The target is the core-binding (CB) domain-containing protein from Bacillus: MYKIVMQEFLDDRELRNLSKHTLKSYKEILKRFESFCVNKGIFDTDKVTSKVAKEFFIYCKHELKNSISTINEKNRTLKVYFKYLEEGIVEENPFKKIKFSKEDTITDVLTDE

The starting antibody Fv, numbered sequentially along each chain: VH: EVQLVESGGGLVQPGGSLKLSCAASGFTSIFDVDNWVRQAPGKGLEWVARIQSSFFGGDTYYADSVKDRFTISRDDSKNTAYLQMNNLKTEDTAVYYCARNNPRTFVYAAYWGQGTLVTVSS VL: QTVVTQEPSLTVSPGGTVTLTCGSSTGDVGDGHYANWVQQKPGQAPRGLIGSTDSRQSGTPARFSGSLLGGKAALTLSGVQPEDEAEYYCLLLQPNSAVFGGGTKLTVL

Predicted starting complex, target first:
């Protein structure tokens, strides 16, 4: 279940002196991503692929109308989270190769409505 | 925002078949997820089936009570979901609703049609 | 087979506060169950109110809030109005299914 691992991650980041504001932001981003995964039928973090990660940013851009700055913030958080999960939950970080900024052409290529 | 209209209900004998339709109009999304939910007379809601959008691969899921008898499908070009019901039993008698998620709020059964009555009786 | 349990009925005075709960036979309900709350008034189709534990649908009044409470999903109505008299269903998501609770009939007196 996503929640048990998410809380362990947030506790780990709190021990690393992340601010209350940053932890709240992390929780909101991770909760949004996990709800997106559930909405597409993925309930296990080890089933999240790089394709799913790219689809999430398409969703953020087209459904949520997120700015590039907001998408980059989400990408940064998800990269950190899934790097933490590489410690026994996932084999490879699905966000590892997803680029930041306006040069993230993967997001632009996948489609508009 | 979105309107859902079910059709195809009616009276059928045990062992028979019906196909329900759920036509959607208004605001739609490529991330829409559709459900069939039924309500037997005087009873509560029972989830029946779910279909993901084609964008997500169109995966389907069923309640154990209807597995192998019911098939959910969707035609995205018509913005219509279907429920093919085979080998109907008297316990399948219910009002059948379609329900659609809100992909922005993740309210899973956010929008509902008015329902169509299926009666399975000798 | 998962059973989702809700109070069969509750009564609240107008302006009062009431909390409806939603438990699972498989154990504690958490964020990983993505609890939804659905309202059904007599003779009407259901209406979605809240999903993912605490996310309000557009048009859901602010007096409705969702949370986790004591190993259950919870729907709290603060400042209840006469029009809130309805049946309220909890829906819990699972990997290959979804399960409704039996519903709570809320009476406003």
């Amino acid at each position: 279940m996503y929640k048990i691992v998410m809380q362990e991650f947030l506790d780990d980041r709190e021990l690393r002196n992340l601010s209350k504001h940053t932890l709240k932001s992390y929780k909101e981003i991770l909760k949004r991503f996990e709800s997106f995964c559930v909405n597409k039928g993925i309930f296990d973090t080890d089933k999240v692929t790089s394709k799913v990660a790219k689809e999430f940013f398409i969703y953020c851009k087209h459904e949520l109308k997120n700015s590039i700055s907001t998408i980059n913030e989400k990408n940064r958080t998800l990269k950190v989270y899934f790097k933490y999960l590489e410690e026994g939950i996932v084999e490879e970080n699905p966000f590892k190769k997803i680029k930041f900024s306006k040069e993230d052409t993967i997001t632009d290529v996948l489609t508009d409505e | 925002e979105v309107q859902l209209v079910e059709s195809g209900g009616g009276l059928v004998q045990p062992g028979g078949s019906l196909k329900l339709s759920c036509a959607a109009s208004g605001f739609t999304s490529i991330f829409d997820v559709d459900n069939w939910v039924r309500q037997a007379p005087g009873k509560g809601l029972e989830w029946v089936a779910r279909i993901q959008s084609s964008f997500f691969g169109g995966d389907t899921y069923y309640a154990d009570s209807v597995k192998d008898r019911f098939t959910i499908s969707r035609d995205d070009s018509k913005n219509t979901a279907y429920l093919q019901m085979n080998n109907l039993k008297t316990e399948d008698t219910a009002v059948y609703y379609c329900a659609r998620n809100n992909p922005r709020t993740f309210v899973y059964a956010a929008y509902w049609g008015q329902g169509t009555l299926v009666t399975v009786s000798s | 087979q998962t059973v989702v349990t809700q109070e069969p009925s509750l009564t609240v005075s107008p302006g009062g506060t009431v909390t409806l709960t939603c438990g699972s036979s498989t154990g504690d309900v958490g964020d990983g169950h993505y609890a939804n709350w659905v309202q059904q008034k007599p003779g009407q189709a259901p209406r979605g109110l809240i999903g993912s534990t605490d996310s309000r649908q557009s048009g859901t009044p602010a007096r409705f809030s969702g949370s986790l409470l004591g190993g259950k999903a919870a729907l709290t109505l603060s400042g209840v109005q006469p029009e809130d008299e309805a049946e309220y269903y909890c829906l819990l998501l699972q990997p290959n299914s979804a399960v409704f609770g039996g519903g709570t009939k809320l009476t406003v007196l």

All structures and binding effects described here are computer predictions, not measurements.

Candidate 1 carries heavy-chain D32→N + R104→E, and its predicted affinity is about that of the starting design. Heavy-chain R104, in CDR-H3, forms a salt bridge with target E63 and lies against target E63 and L64. Glutamate gives up these contacts but keeps the backbone hydrogen bond to target R32. Heavy-chain position 32 has no lasting contact either way. The salt bridge thus seems to be worth less than one might assume. The starting design remains the incumbent.

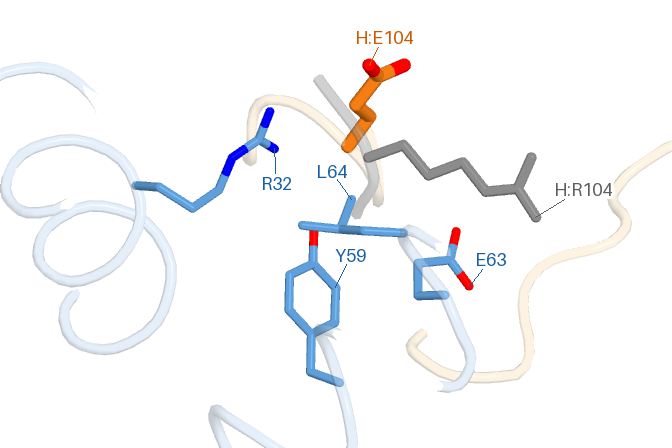
Heavy-chain R104→E, with the old side chain in gray, the new one in orange, and target R32, Y59, E63 and L64 in blue. Only one of the repeated predictions is pictured each time, with dashes for its possible hydrogen bonds; a bond that most other predictions lack is treated as absent in the text.

Candidate 2, heavy-chain F55→W + light-chain G32→R, leaves predicted affinity essentially unchanged. In CDR-H2, phenylalanine rests on target E55 and I58, whereas the larger tryptophan meets target K51 in a shifted pose. In CDR-L1, glycine only grazes target M1, while arginine lies against target K3. Heavy-chain D32 gains a salt bridge to target K40, but heavy-chain S29 and F31 let go of target E63. Gains and losses may cancel, and neither mutation is kept.

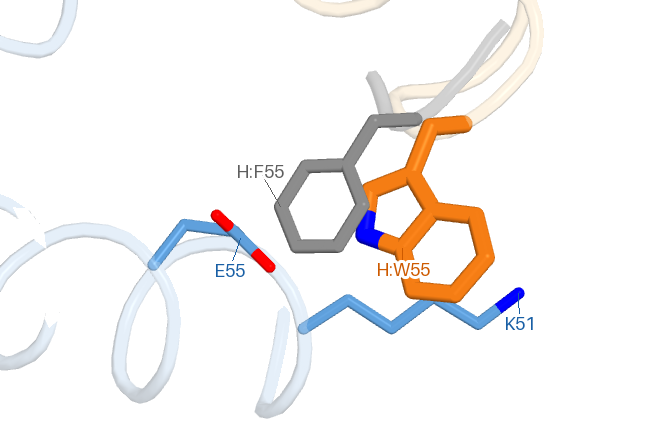
Heavy-chain F55→W near target K51 and E55, with the old binder overlaid on the new pose.

Candidate 3 combines heavy-chain R104→H + light-chain P95→G and is expected to be a much weaker binder. In the incumbent, the arginine engages target R32, E63 and L64, and the CDR-L3 proline sits against target F43. The mutant cannot be placed reliably, so its contacts offer no explanation. Glycine might loosen a loop that proline holds rigid, but either mutation could be responsible.

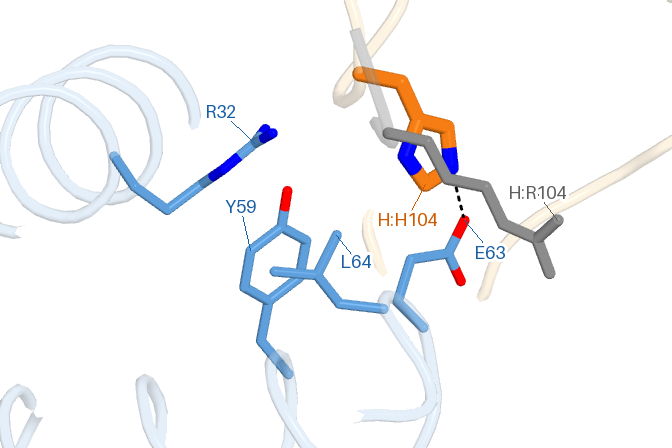
Heavy-chain R104→H with target R32, Y59, E63 and L64.

With candidate 4, heavy-chain R104→Q + F106→L, predicted affinity rises sharply. Glutamine keeps the backbone bond to target R32 and replaces the salt bridge with hydrogen bonds to both the side chain and backbone of target E63, a job suited to its neutral amide. Heavy-chain F106 spans target R32, S35, F36, N39 and Y59, while leucine settles against target K31, R32 and S35. Nearby, heavy-chain F31 now reaches target F36. The smaller residues may let CDR-H3 sit better against the target helices, although the credit cannot be divided between them. This becomes the incumbent.

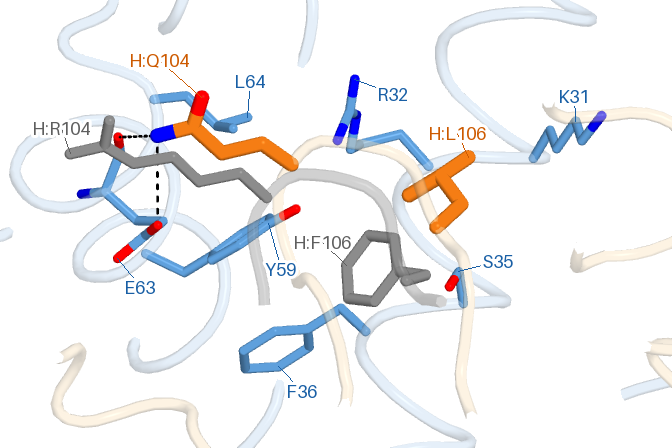
Heavy-chain R104→Q + F106→L among target K31, R32, S35, F36, Y59 and E63.

Candidate 5 introduces heavy-chain Q104→E + L106→F + light-chain V29→A + S55→T, and predicted affinity falls. Glutamate is shaped like glutamine, but it loses the hydrogen bonds to target E63 and sets a negative charge beside that acid. The restored phenylalanine covers target S35, F36, N39 and Y59. Light-chain position 29 stays off the target, and light-chain T55 preserves serine's hydrogen bond to target K31, so the heavy-chain pair is the likelier cause. Candidate 4 stands.

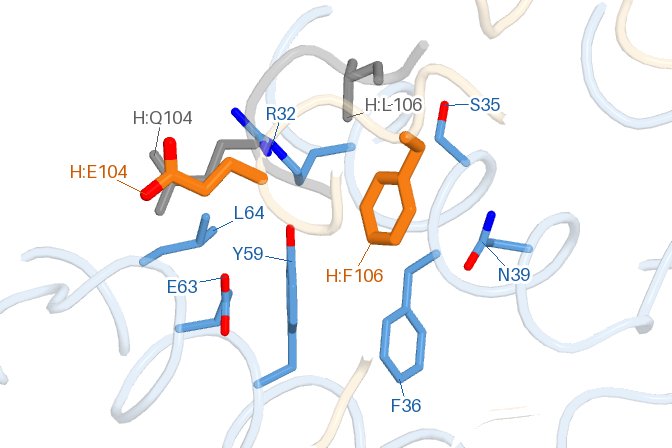
Heavy-chain Q104→E + L106→F with target R32, S35, F36, N39, Y59 and E63.

Candidate 6 has light-chain L93→M + P95→D, and predicted affinity falls steeply. Both original CDR-L3 residues lean on target F43. Methionine retains that contact and adds target V38, but aspartate leaves the aromatic ring and lies close to target D44. Trading a nonpolar contact for charge repulsion plausibly explains the loss, and the pair is dropped.

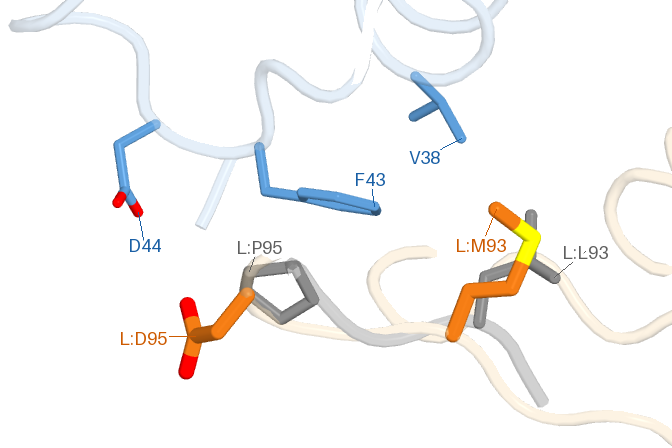
Light-chain L93→M + P95→D beside target V38, F43 and D44.

Candidate 7, heavy-chain L106→T + light-chain Y34→W + D54→Y + P95→F, is expected to be a far weaker binder. Every replaced residue touches the target: the leucine around target S35, the tyrosine and proline at target F43, and the aspartate through a salt bridge to target K31. The bulkier light-chain rings could crowd the interface, but with no trustworthy model of this complex, that is only a guess. The incumbent stays.

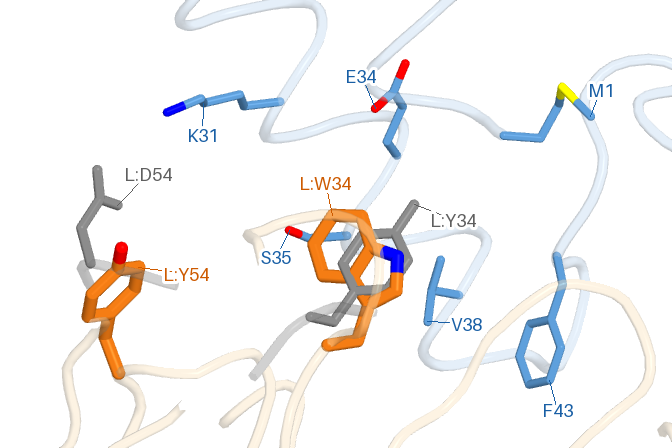
Light-chain Y34→W + D54→Y with target M1, K31, E34, S35, V38 and F43.

For candidate 8, heavy-chain S29→Y + P103→K, predicted affinity holds roughly level. Tyrosine loses the serine's hydrogen bond to target E63. Lysine forms a salt bridge with that same glutamate, but lacks the proline's backbone bonds to target R32 and Y59. The pose shifts, and heavy-chain F31 leaves target F36, Y59 and E63 as contacts form elsewhere. A new charge pair need not bring a net gain, and these mutations are set aside.

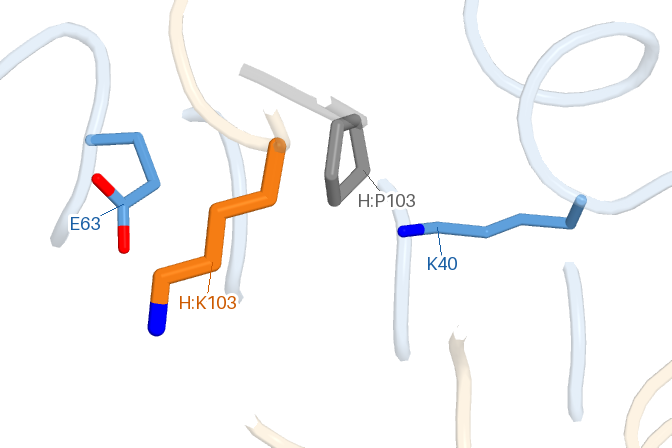
Heavy-chain P103→K with target K40 and E63, the old binder superimposed on the new pose.

Candidate 9 makes heavy-chain Q104→E + L106→F alone, and predicted affinity falls a long way. Glutamate now merely brushes target R32, E63 and L64, without glutamine's hydrogen bonds, and phenylalanine touches target R32 and S35. The contacts differ from those in candidate 5, but the direction agrees: this pair is enough to cause a loss without any light-chain mutation. Heavy-chain Q104 and L106 are retained.

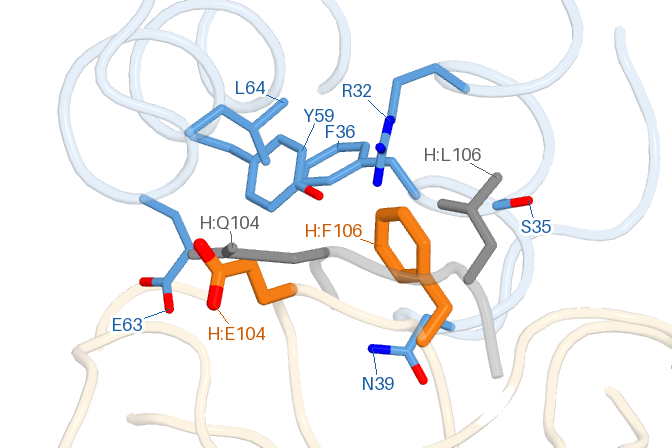
Heavy-chain Q104→E + L106→F shown with target R32, S35, Y59, E63 and L64.

Candidate 10, heavy-chain N101→L + light-chain D54→W, is expected to bind about as well as the incumbent. Both asparagine and leucine scarcely reach target N39. Tryptophan exchanges the aspartate's salt bridge with target K31 for packing against it. Lysine has a hydrocarbon stem as well as a charged tip, which may be why it accepts either partner. Neither mutation is adopted.

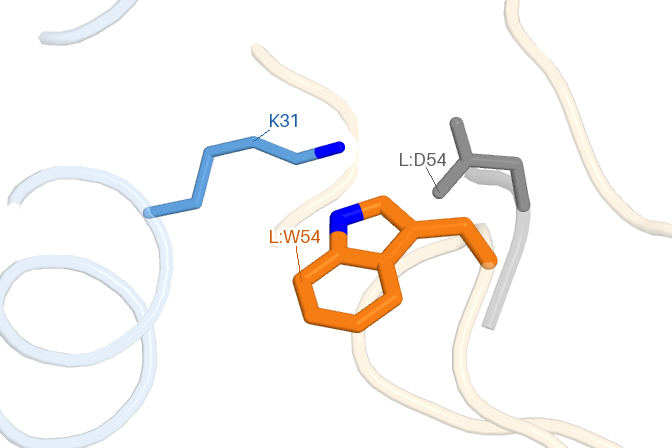
Light-chain D54→W next to target K31.

Candidate 11 brings heavy-chain F56→N + N101→E + P103→L + light-chain D54→N, with little change in predicted affinity. Heavy-chain N56 hydrogen-bonds to target K40 in place of the ring's packing on target F36, N39 and K40. Heavy-chain E101 gains a hydrogen bond to target N39, and heavy-chain L103 adds packing on target Y59 while losing the backbone bond to target R32. Light-chain N54 holds target K31 by a hydrogen bond instead of a salt bridge. These exchanges appear to balance, leaving candidate 4 in place.

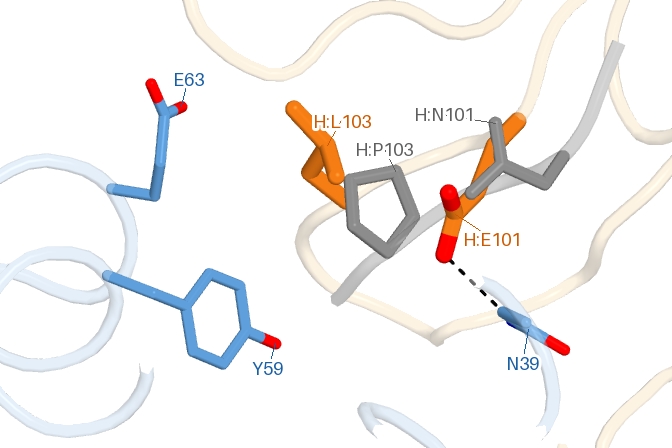
Heavy-chain N101→E + P103→L with target N39, Y59 and E63.

In candidate 12, heavy-chain L106→I + light-chain S55→R, predicted affinity falls sharply. Isoleucine, which branches closer to the backbone than leucine, keeps target R32 and S35 but loses target K31. Arginine gives up serine's hydrogen bond to target K31 and pairs with target E28, while also approaching the positive target R32. Repulsion and a poorer hold on the lysine may outweigh the new salt bridge. Both mutations are discarded.

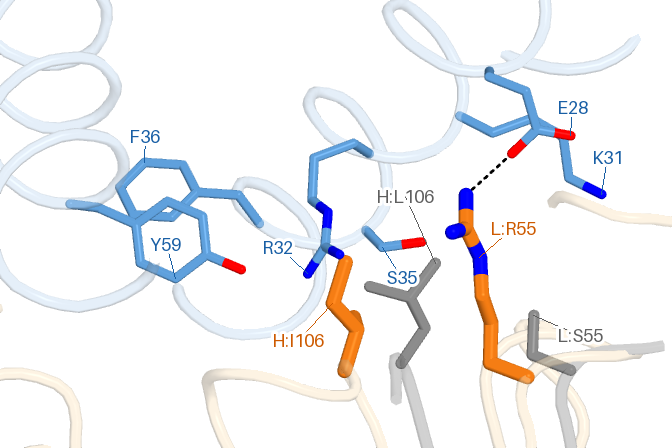
Heavy-chain L106→I + light-chain S55→R among target E28, K31, R32 and S35.

Candidate 13, heavy-chain Y108→E + light-chain Y34→V, is expected to be a stronger binder. Glutamate rests against target N39, which the heavy-chain tyrosine hardly reaches. Valine sheds the light-chain tyrosine's contacts with target M1 and E34 but keeps the nonpolar target V38 and F43. Meanwhile, heavy-chain R50 gains hydrogen bonds to the backbone of target V38 and N39, and heavy-chain N101 bonds to target N39. Removing bulky rings may allow a closer fit here. The pair passes into the new incumbent.

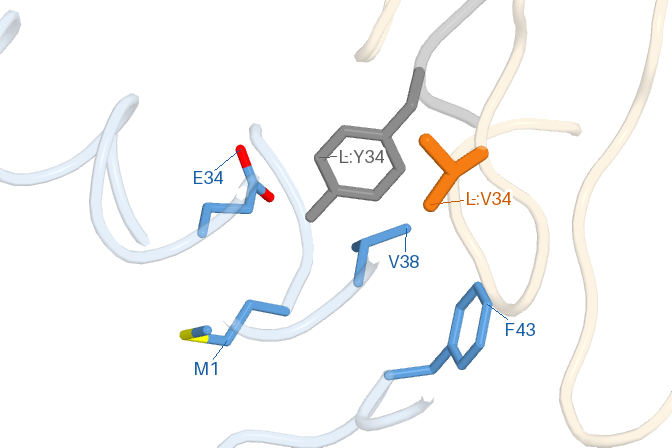
Light-chain Y34→V with target M1, E34, V38 and F43.

Candidate 14 adds heavy-chain D32→I + V107→L + E108→P + light-chain N96→G, and predicted affinity rises. Heavy-chain position 32 and light-chain position 96 make no persistent contact before or after. Leucine just grazes target S35, and proline loses the glutamate's contact with target N39. Elsewhere, heavy-chain F55 gains target F36 and light-chain S55 bonds to target K31, while heavy-chain R50 loses its recently gained bonds. The contacts do not clearly explain the gain, which might reflect loop shape. All four mutations are kept.

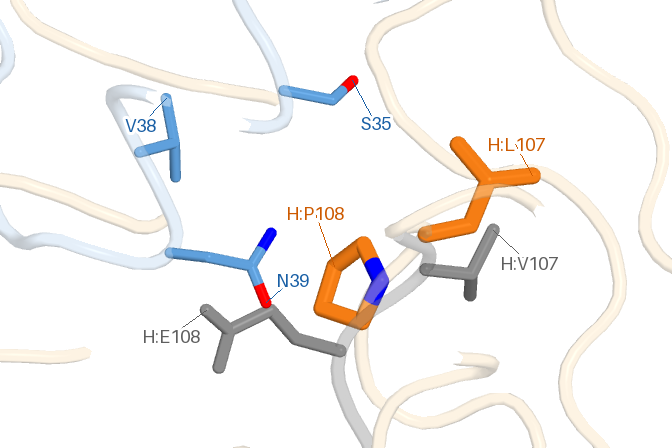
Heavy-chain V107→L + E108→P with target S35, V38 and N39.

Candidate 14 is the best design overall and is expected to be a much stronger binder than the start, with a confidently modelled interface. It carries heavy-chain D32→I + R104→Q + F106→L + V107→L + Y108→P + light-chain Y34→V + N96→G.

Its sequence is: VH: EVQLVESGGGLVQPGGSLKLSCAASGFTSIFIVDNWVRQAPGKGLEWVARIQSSFFGGDTYYADSVKDRFTISRDDSKNTAYLQMNNLKTEDTAVYYCARNNPQTLLPAAYWGQGTLVTVSS VL: QTVVTQEPSLTVSPGGTVTLTCGSSTGDVGDGHVANWVQQKPGQAPRGLIGSTDSRQSGTPARFSGSLLGGKAALTLSGVQPEDEAEYYCLLLQPGSAVFGGGTKLTVL

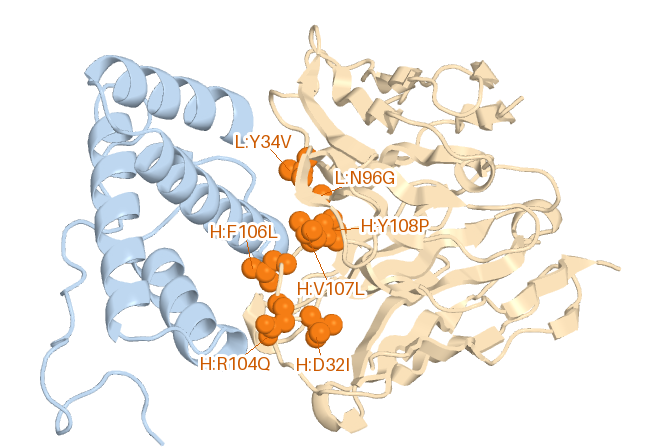
The whole final complex, with the target in pale blue, the binder in pale orange, and side chains that differ from the start as orange spheres.

Against this target, the predictions most clearly favor a neutral amide at heavy-chain 104, hydrogen-bonded to target E63, together with leucine at heavy-chain 106, which ends up against target S35, F36, N39 and Y59. Around them, the favored design keeps aromatic heavy-chain F31, F55 and F56 on the target helices, though the latter two can be replaced in some combinations. Target F43 is best served by modest nonpolar side chains, namely light-chain V34, L93 and P95. At target K31, light-chain S55 supplies a small hydrogen-bonding group, while light-chain 54 appears not to need a charge.

The predictions argue against pairing glutamate at heavy-chain 104 with phenylalanine at 106, and against placing like charges beside target D44 or R32. They also suggest keeping proline at light-chain 95 and avoiding β-branched residues at heavy-chain 106, with the caution that each of those losses comes in company with other mutations.